# Nanobody interface with Hyphomicrobiales phenol hydroxylase

The nanobody (VHH) covers a patch of helix, loop and strand on phenol hydroxylase from Hyphomicrobiales, where glutamines, a proline and aromatic rings lie among acidic side chains.

Target sequence: MHHANYPHQFDKEQPSHAFSIPREGELAKLFQQAFPEGYFDETHKEWRIDWDHTQFPDQGQRIEAFATAHDLEVLHRY

Starting binder: QVQLQESGGGLVQAGGSLRLSCAASGSLSSLNAMGWYRQAPGKQREFVAISNSVNSNYAGSVKGRFTISRDNAKNTVYLQMNSLEPEDTAVYYCNVRLGGDRYWGQGTQVTVSA

Predicted structure:
């Protein structure tokens, strides 16, 4: 169980992209369909995707397509 | 605090199947994605599969052979591994995301003999 409480690889040190979408609703479901690797940030009330082109090489294309399809601004976070 | 309990690893012949499980417990109100990574000796830990409550994604090398699923009532993620190959030999780690924080299990060994 030691590794379950070891948060040293968390997103605050990595760039992330975000969309200002509520936690619930149709757009949140669509986000979750497009980004299984994404998550809701309870502090900032937004959906986030940690940038990781090595593990998810199509991530940038999915972010751009989602933003365009739903007329959303891509927010950049550190 | 969160605890992860992995199970299901073992030795299997090529072409065989295994099912891994990972149960999460503790403070889970902000549980997001659950997934699996693996690490073979001398290699970097690599992504295998991830699931949120809506969809799933897979590494290219396992797509079509491995299936991730969740039992949300039990906060448990499964990895059904079919058509196993010797190259799948690794320690498999459960990973969960609680809010923005990631947590890792201790790993379970999967060994695929030729």
């Amino acid at each position: 169980m030691h590794h379950a409480n070891y948060p040293h690889q968390f997103d605050k040190e990595q760039p992330s992209h975000a969309f200002s979408i509520p936690r619930e609703g149709e757009l949140a479901k669509l986000f979750q369909q497009a980004f299984p690797e994404g998550y809701f940030d309870e502090t900032h009330k937004e959906w986030r995707i940690d940038w990781d082109h090595t593990q998810f090489p199509d991530q940038g294309q999915r972010i751009e397509a989602f933003a365009t399809a739903h007329d959303l601004e891509v927010l950049h976070r550190y | 605090q969160v605890q992860l309990q992995e199970s299901g690893g073992g030795l299997v012949q090529a072409g065989g199947s295994l099912r891994l499980s990972c149960a999460a417990s503790g403070s889970l109100s902000s549980l997001n994605a659950m997934g699996w990574y693996r690490q073979a000796p001398g290699k970097q830990r690599e992504f295998v599969a991830i699931s949120n409550s809506v969809n799933s994604n897979y590494a290219g090398s396992v797509k079509g052979r491995f299936t991730i699923s969740r039992d949300n009532a039990k906060n448990t993620v499964y990895l059904q591994m079919n058509s196993l190959e010797p190259e799948d030999t690794a320690v498999y780690y459960c990973n969960v995301r609680l809010g923005g924080d990631r947590y890792w299990g201790q790993g379970t060994q999967v060994t695929v003999s030729a």

All structures, and all verdicts on whether a mutation helps, harms or preserves binding, are computed rather than measured. Numbering runs sequentially along each chain, not by an antibody scheme.

At the start, the binder's CDR2 lies against target Q32, Q33, P36 and E37, while its framework F47 meets target Q55 and F56. Binder N32 in CDR1 and R97 in CDR3 both rest on target Y39. Each step mutates the parent sequence, the best design so far.

## CDR2 and the edge of CDR3

The N52M variant is predicted to bind the target worse. In the parent, this CDR2 asparagine lies against target Q32 and hydrogen-bonds to its backbone. A methionine side chain cannot make that bond, which may be why the variant has no reliable pose. N52 stays.

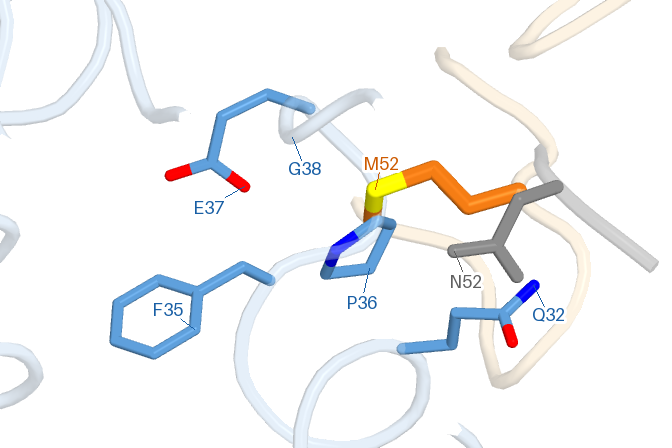
N52M laid onto the parent's pose, with the old side chain gray, the new one orange, and target Q32, F35, P36, E37 and G38 blue. In every panel, a dashed line is a polar contact in that particular model; the discussion ignores those that don't recur across predictions.

For binding to the target, S53T is predicted to be neutral, and it is not kept. Either side chain only grazes target Q32, so the added methyl group seems to have little to engage.

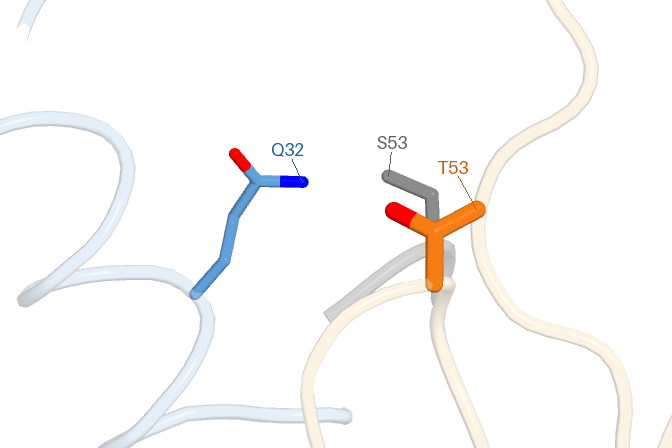
S53T beside target Q32.

With S56N, the binder is expected to bind just as tightly. Both residues skim target P36. Binder N52 gains a contact with that proline, to no evident benefit, and the parent is unchanged.

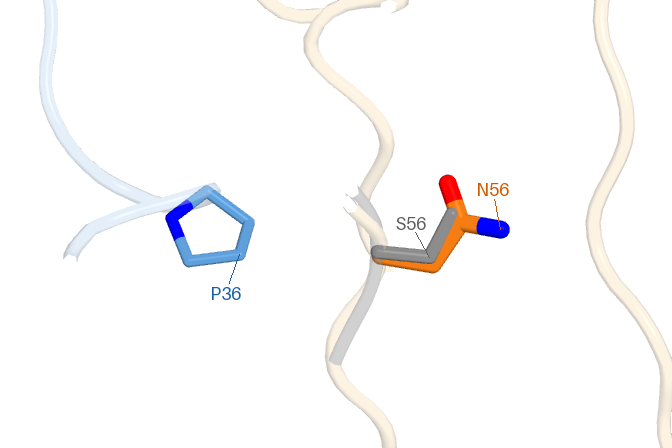
S56N beside target P36.

Our model suggests that G99D, in CDR3, does not affect recognition of the target. Glycine brushes target Y39 and F40, whereas aspartate lies against target E42. Repulsion between the two acids may cancel the value of the added contact. G99 stays.

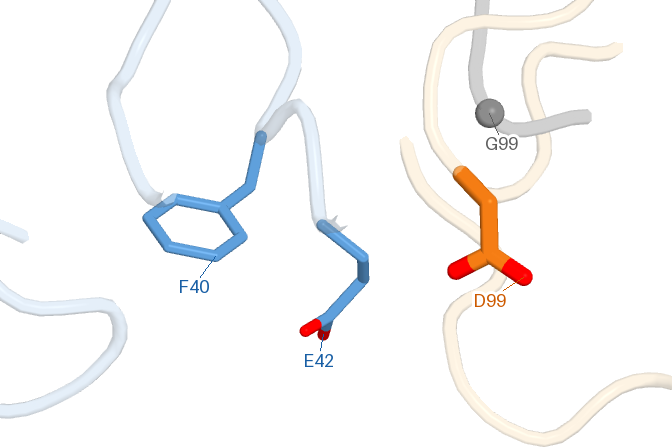
G99D with target F40 and E42.

Back in CDR2, the N55T variant is predicted to bind about equally. Threonine gives up a hydrogen bond to the backbone of target Q33, but still touches that residue and adds target P36. The trade appears even and is not adopted.

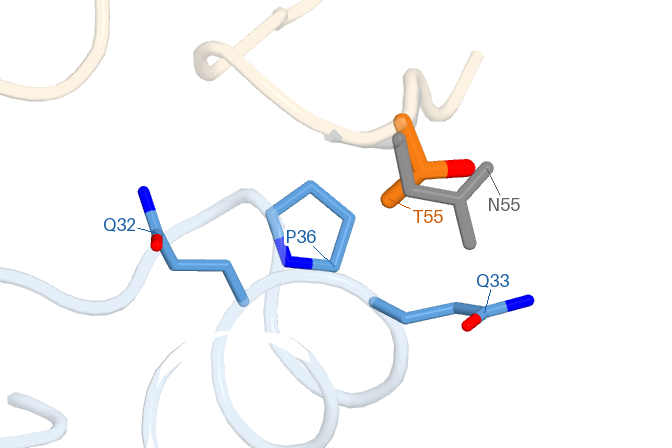
N55T with target Q32, Q33 and P36.

## CDR3 and the target strands

R97K is computed to be detrimental to binding. Arginine rests on target Y39 and forms a salt bridge with target D50, while the lysine variant cannot be placed with confidence. Positive charge alone seems insufficient, and R97 stays.

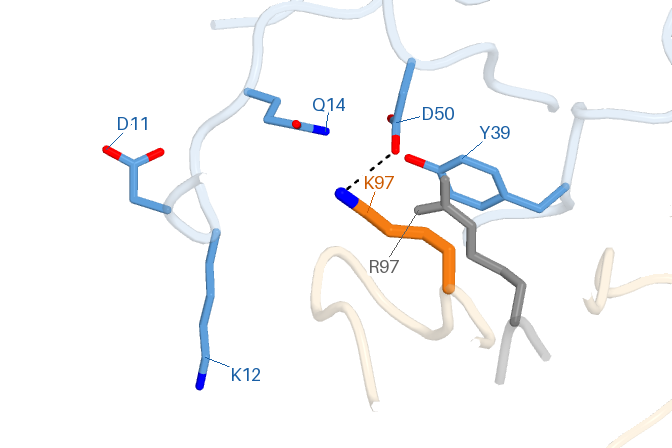
R97K with target D11, K12, Q14, Y39 and D50.

With R102F, the binder is expected to bind less tightly. This CDR3 arginine makes only glancing contact with target Y6 and P7, yet phenylalanine leaves the pose uncertain. Those light contacts do not explain the loss. The mutation is dropped.

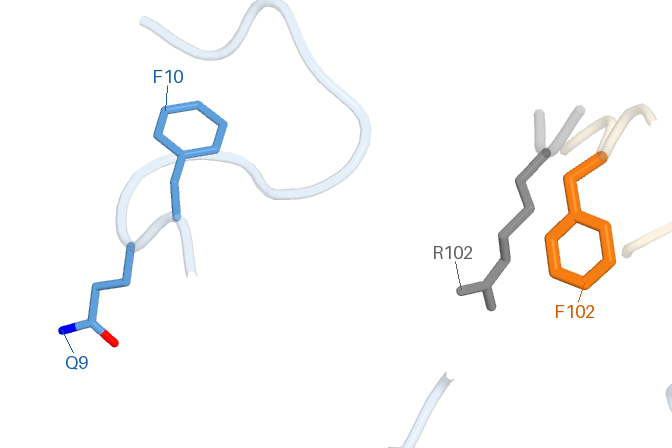
R102F with target Q9 and F10.

Our model suggests that G100R enhances recognition of the target. Glycine hardly reaches target Y39, but arginine lies against it and forms a salt bridge with target D41, despite the positive target R48 nearby. The pose also shifts: binder R102 pairs with target D11, binder W104 meets target H8 and binder N52 meets target P36, while binder N32 loses its packing against target Y39. The gain may come from both the new side chain and the new fit. G100R enters the parent sequence.

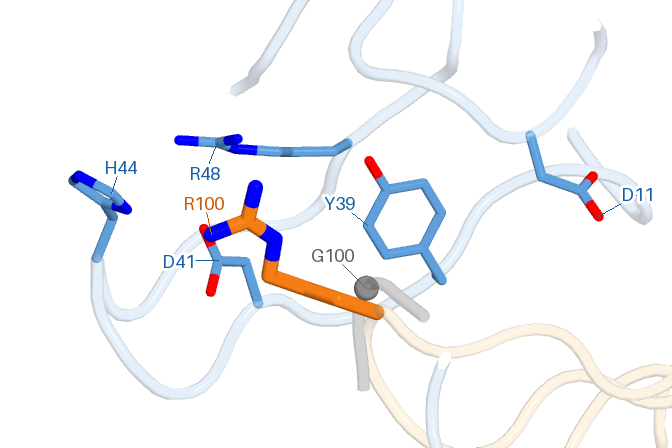
G100R with target D11, Y39, D41, H44 and R48.

The R102S variant is predicted to bind far worse and is discarded. In this parent, arginine forms a salt bridge with target D11, which the short, neutral serine cannot replace. That loss may contribute to the lack of a dependable pose.

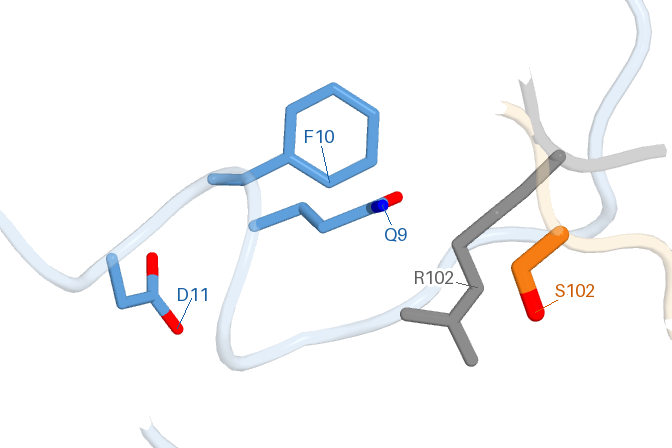
R102S with target Q9, F10 and D11.

## The end of CDR2

For binding to the target, N57K is predicted to be beneficial. Asparagine rests on target P36. Lysine keeps that contact, extends to target F56 and R62, and forms a salt bridge with target D58, which together plausibly outweigh repulsion from R62. The pose shifts again, parting binder R102 from its salt bridge with target D11 and binder W104 from target H8. N57K is carried forward.

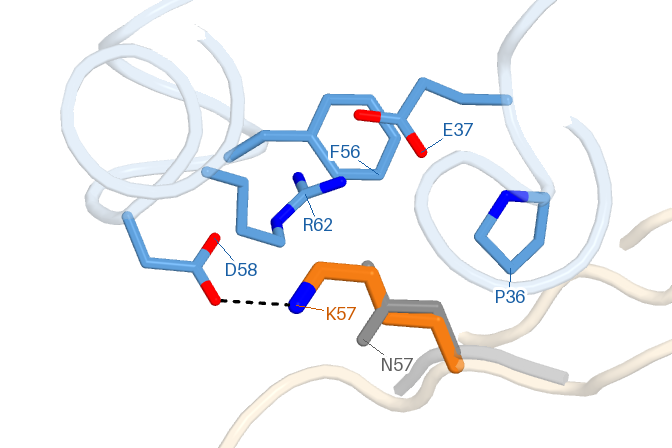
N57K with target P36, E37, F56, D58 and R62.

## CDR3 and CDR1 around target Y39

With the reversion R100G, the binder is expected to bind less tightly. Arginine no longer has its salt bridge in this parent, but it still lies against target Y39 and D41, both of which glycine scarcely reaches. A new contact between binder R102 and target D11 apparently fails to compensate. R100 stays.

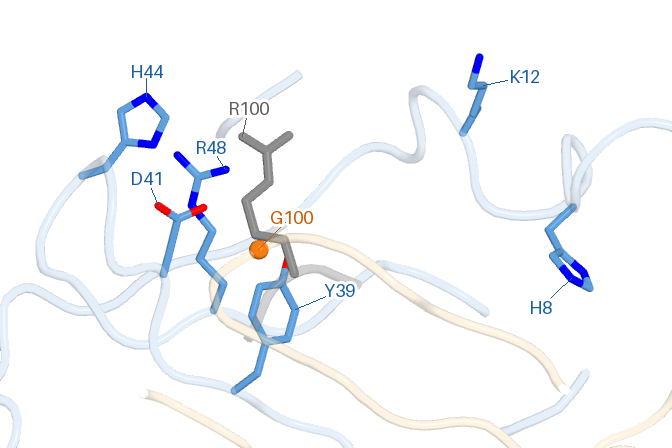
R100G with target H8, K12, Y39, D41, H44 and R48.

Our model suggests that N32L does not affect recognition. By now this CDR1 asparagine only brushes target Q32, G38, Y39, F40 and W47. Leucine settles against the rings of target Y39 and W47, a reasonable hydrophobic match that nevertheless brings no clear gain. It is not kept.

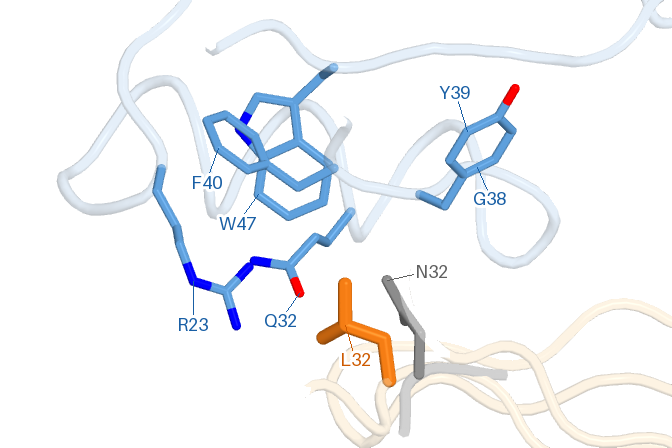
N32L with target R23, Q32, G38, Y39, F40 and W47.

The R97K variant, made this time from the current parent, is predicted to bind far worse. Lysine retains both the contact with target Y39 and the salt bridge with target D50, so lost partners do not explain the drop. Arginine's flat guanidinium group may fit the ring and the carboxylate better than a compact amine does. R97 again stays.

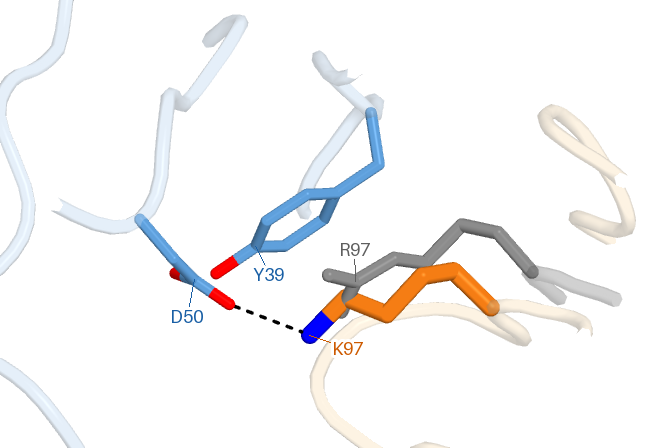
R97K with target Y39 and D50.

R102V is modelled as detrimental to binding and is set aside. Arginine here lightly touches target Y6 and D11, and valine just reaches target Q9. Such marginal contacts explain little, although longer-range attraction to the acidic surface would fit the losses with phenylalanine, serine and valine alike.

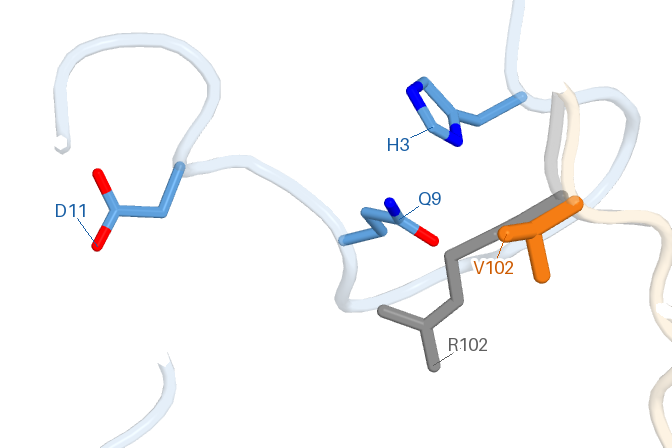
R102V with target H3, Q9 and D11.

With R100E, the binder is expected to bind less tightly. Glutamate still rests on target Y39, but it brings a negative charge close to target D41. That repulsion probably outweighs a new hydrogen bond from binder N32 to the backbone of target G38. The parent keeps R100.

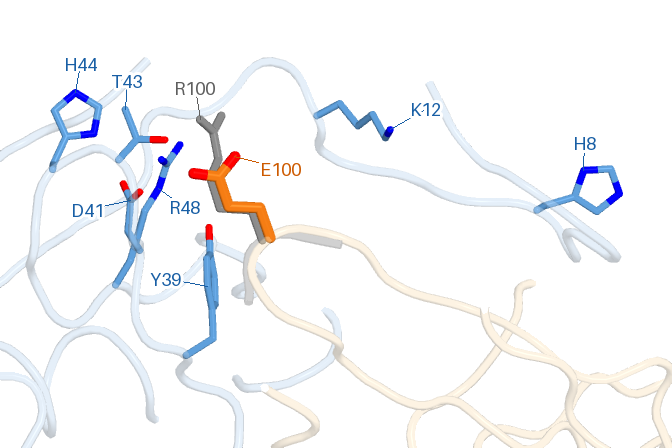
R100E with target H8, K12, Y39, D41, T43, H44 and R48.

Our model suggests that L98D enhances recognition of the target. Neither residue at this CDR3 position touches the target consistently, so the effect is presumably indirect, perhaps through loop shape. Binder L31 in CDR1 gains contacts with target R23 and W47, while binder R100 loses its packing against target Y39. L98D joins the parent sequence.

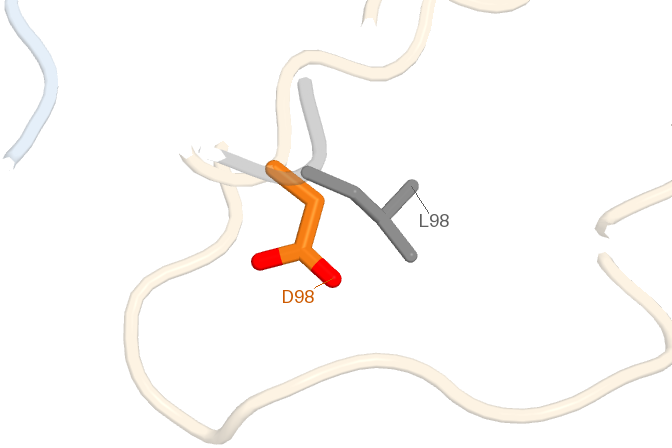
L98D, with no target residue close enough to be drawn.

The S30T variant is predicted to bind about equally. Serine and threonine both sit at the fringe of the CDR1 contact, grazing target R23. Binder framework residues R45 and W104 lose their packing against target F10 without evident cost. S30 stays.

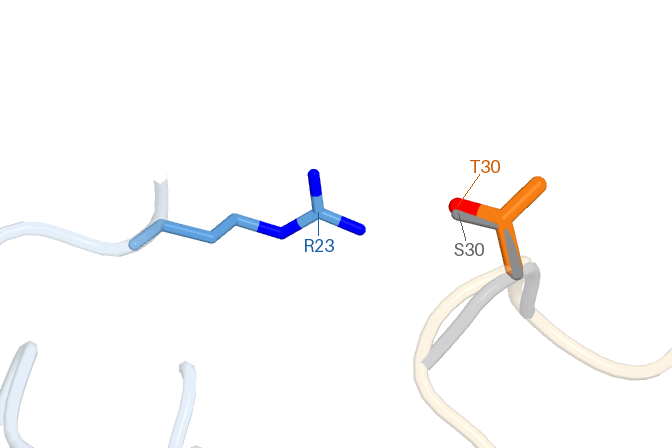
S30T beside target R23.

## The whole interface

The best design is N57K/L98D/G100R, which is predicted to bind far better than the starting nanobody and has a confidently modelled interface.

Final binder: QVQLQESGGGLVQAGGSLRLSCAASGSLSSLNAMGWYRQAPGKQREFVAISNSVNSKYAGSVKGRFTISRDNAKNTVYLQMNSLEPEDTAVYYCNVRDGRDRYWGQGTQVTVSA

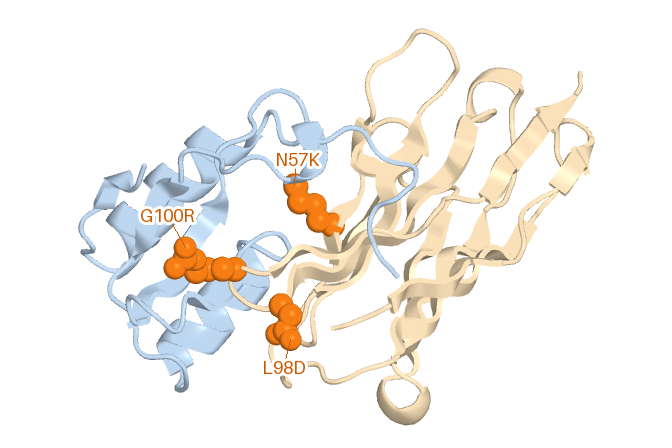
The final complex, with the target pale blue, the binder pale orange and the side chains of N57K/L98D/G100R as orange spheres.

The predictions favor long, positive binder side chains facing the target's acids: K57 at target D58, R97 at target D50 and Y39, and R100 at target D41. Binder position 97 prefers arginine to lysine in both parents tested, and position 102 prefers arginine to every replacement tried, despite its light contact. Aspartate is favored over leucine at position 98, which has no steady partner on the target.

The rest of the modelled interface combines backbone hydrogen bonds with nonpolar packing. Binder N52 and N55 bond to the backbone of target Q32 and Q33, while binder I50 and V54 cover the same stretch through target E37. Binder L31 rests on target R23 and W47. The framework takes part too, with binder R45, F47 and W104 together covering target Y6, F10, Q55 and F56.

The substitutions tried at binder positions 30, 32, 53, 55, 56 and 99 make little predicted difference, even where they add contact. The predictions argue against replacing the binder's hydrogen-bonding N52 with methionine, giving up arginine at 97 or 102, and placing glycine or an acid at 100.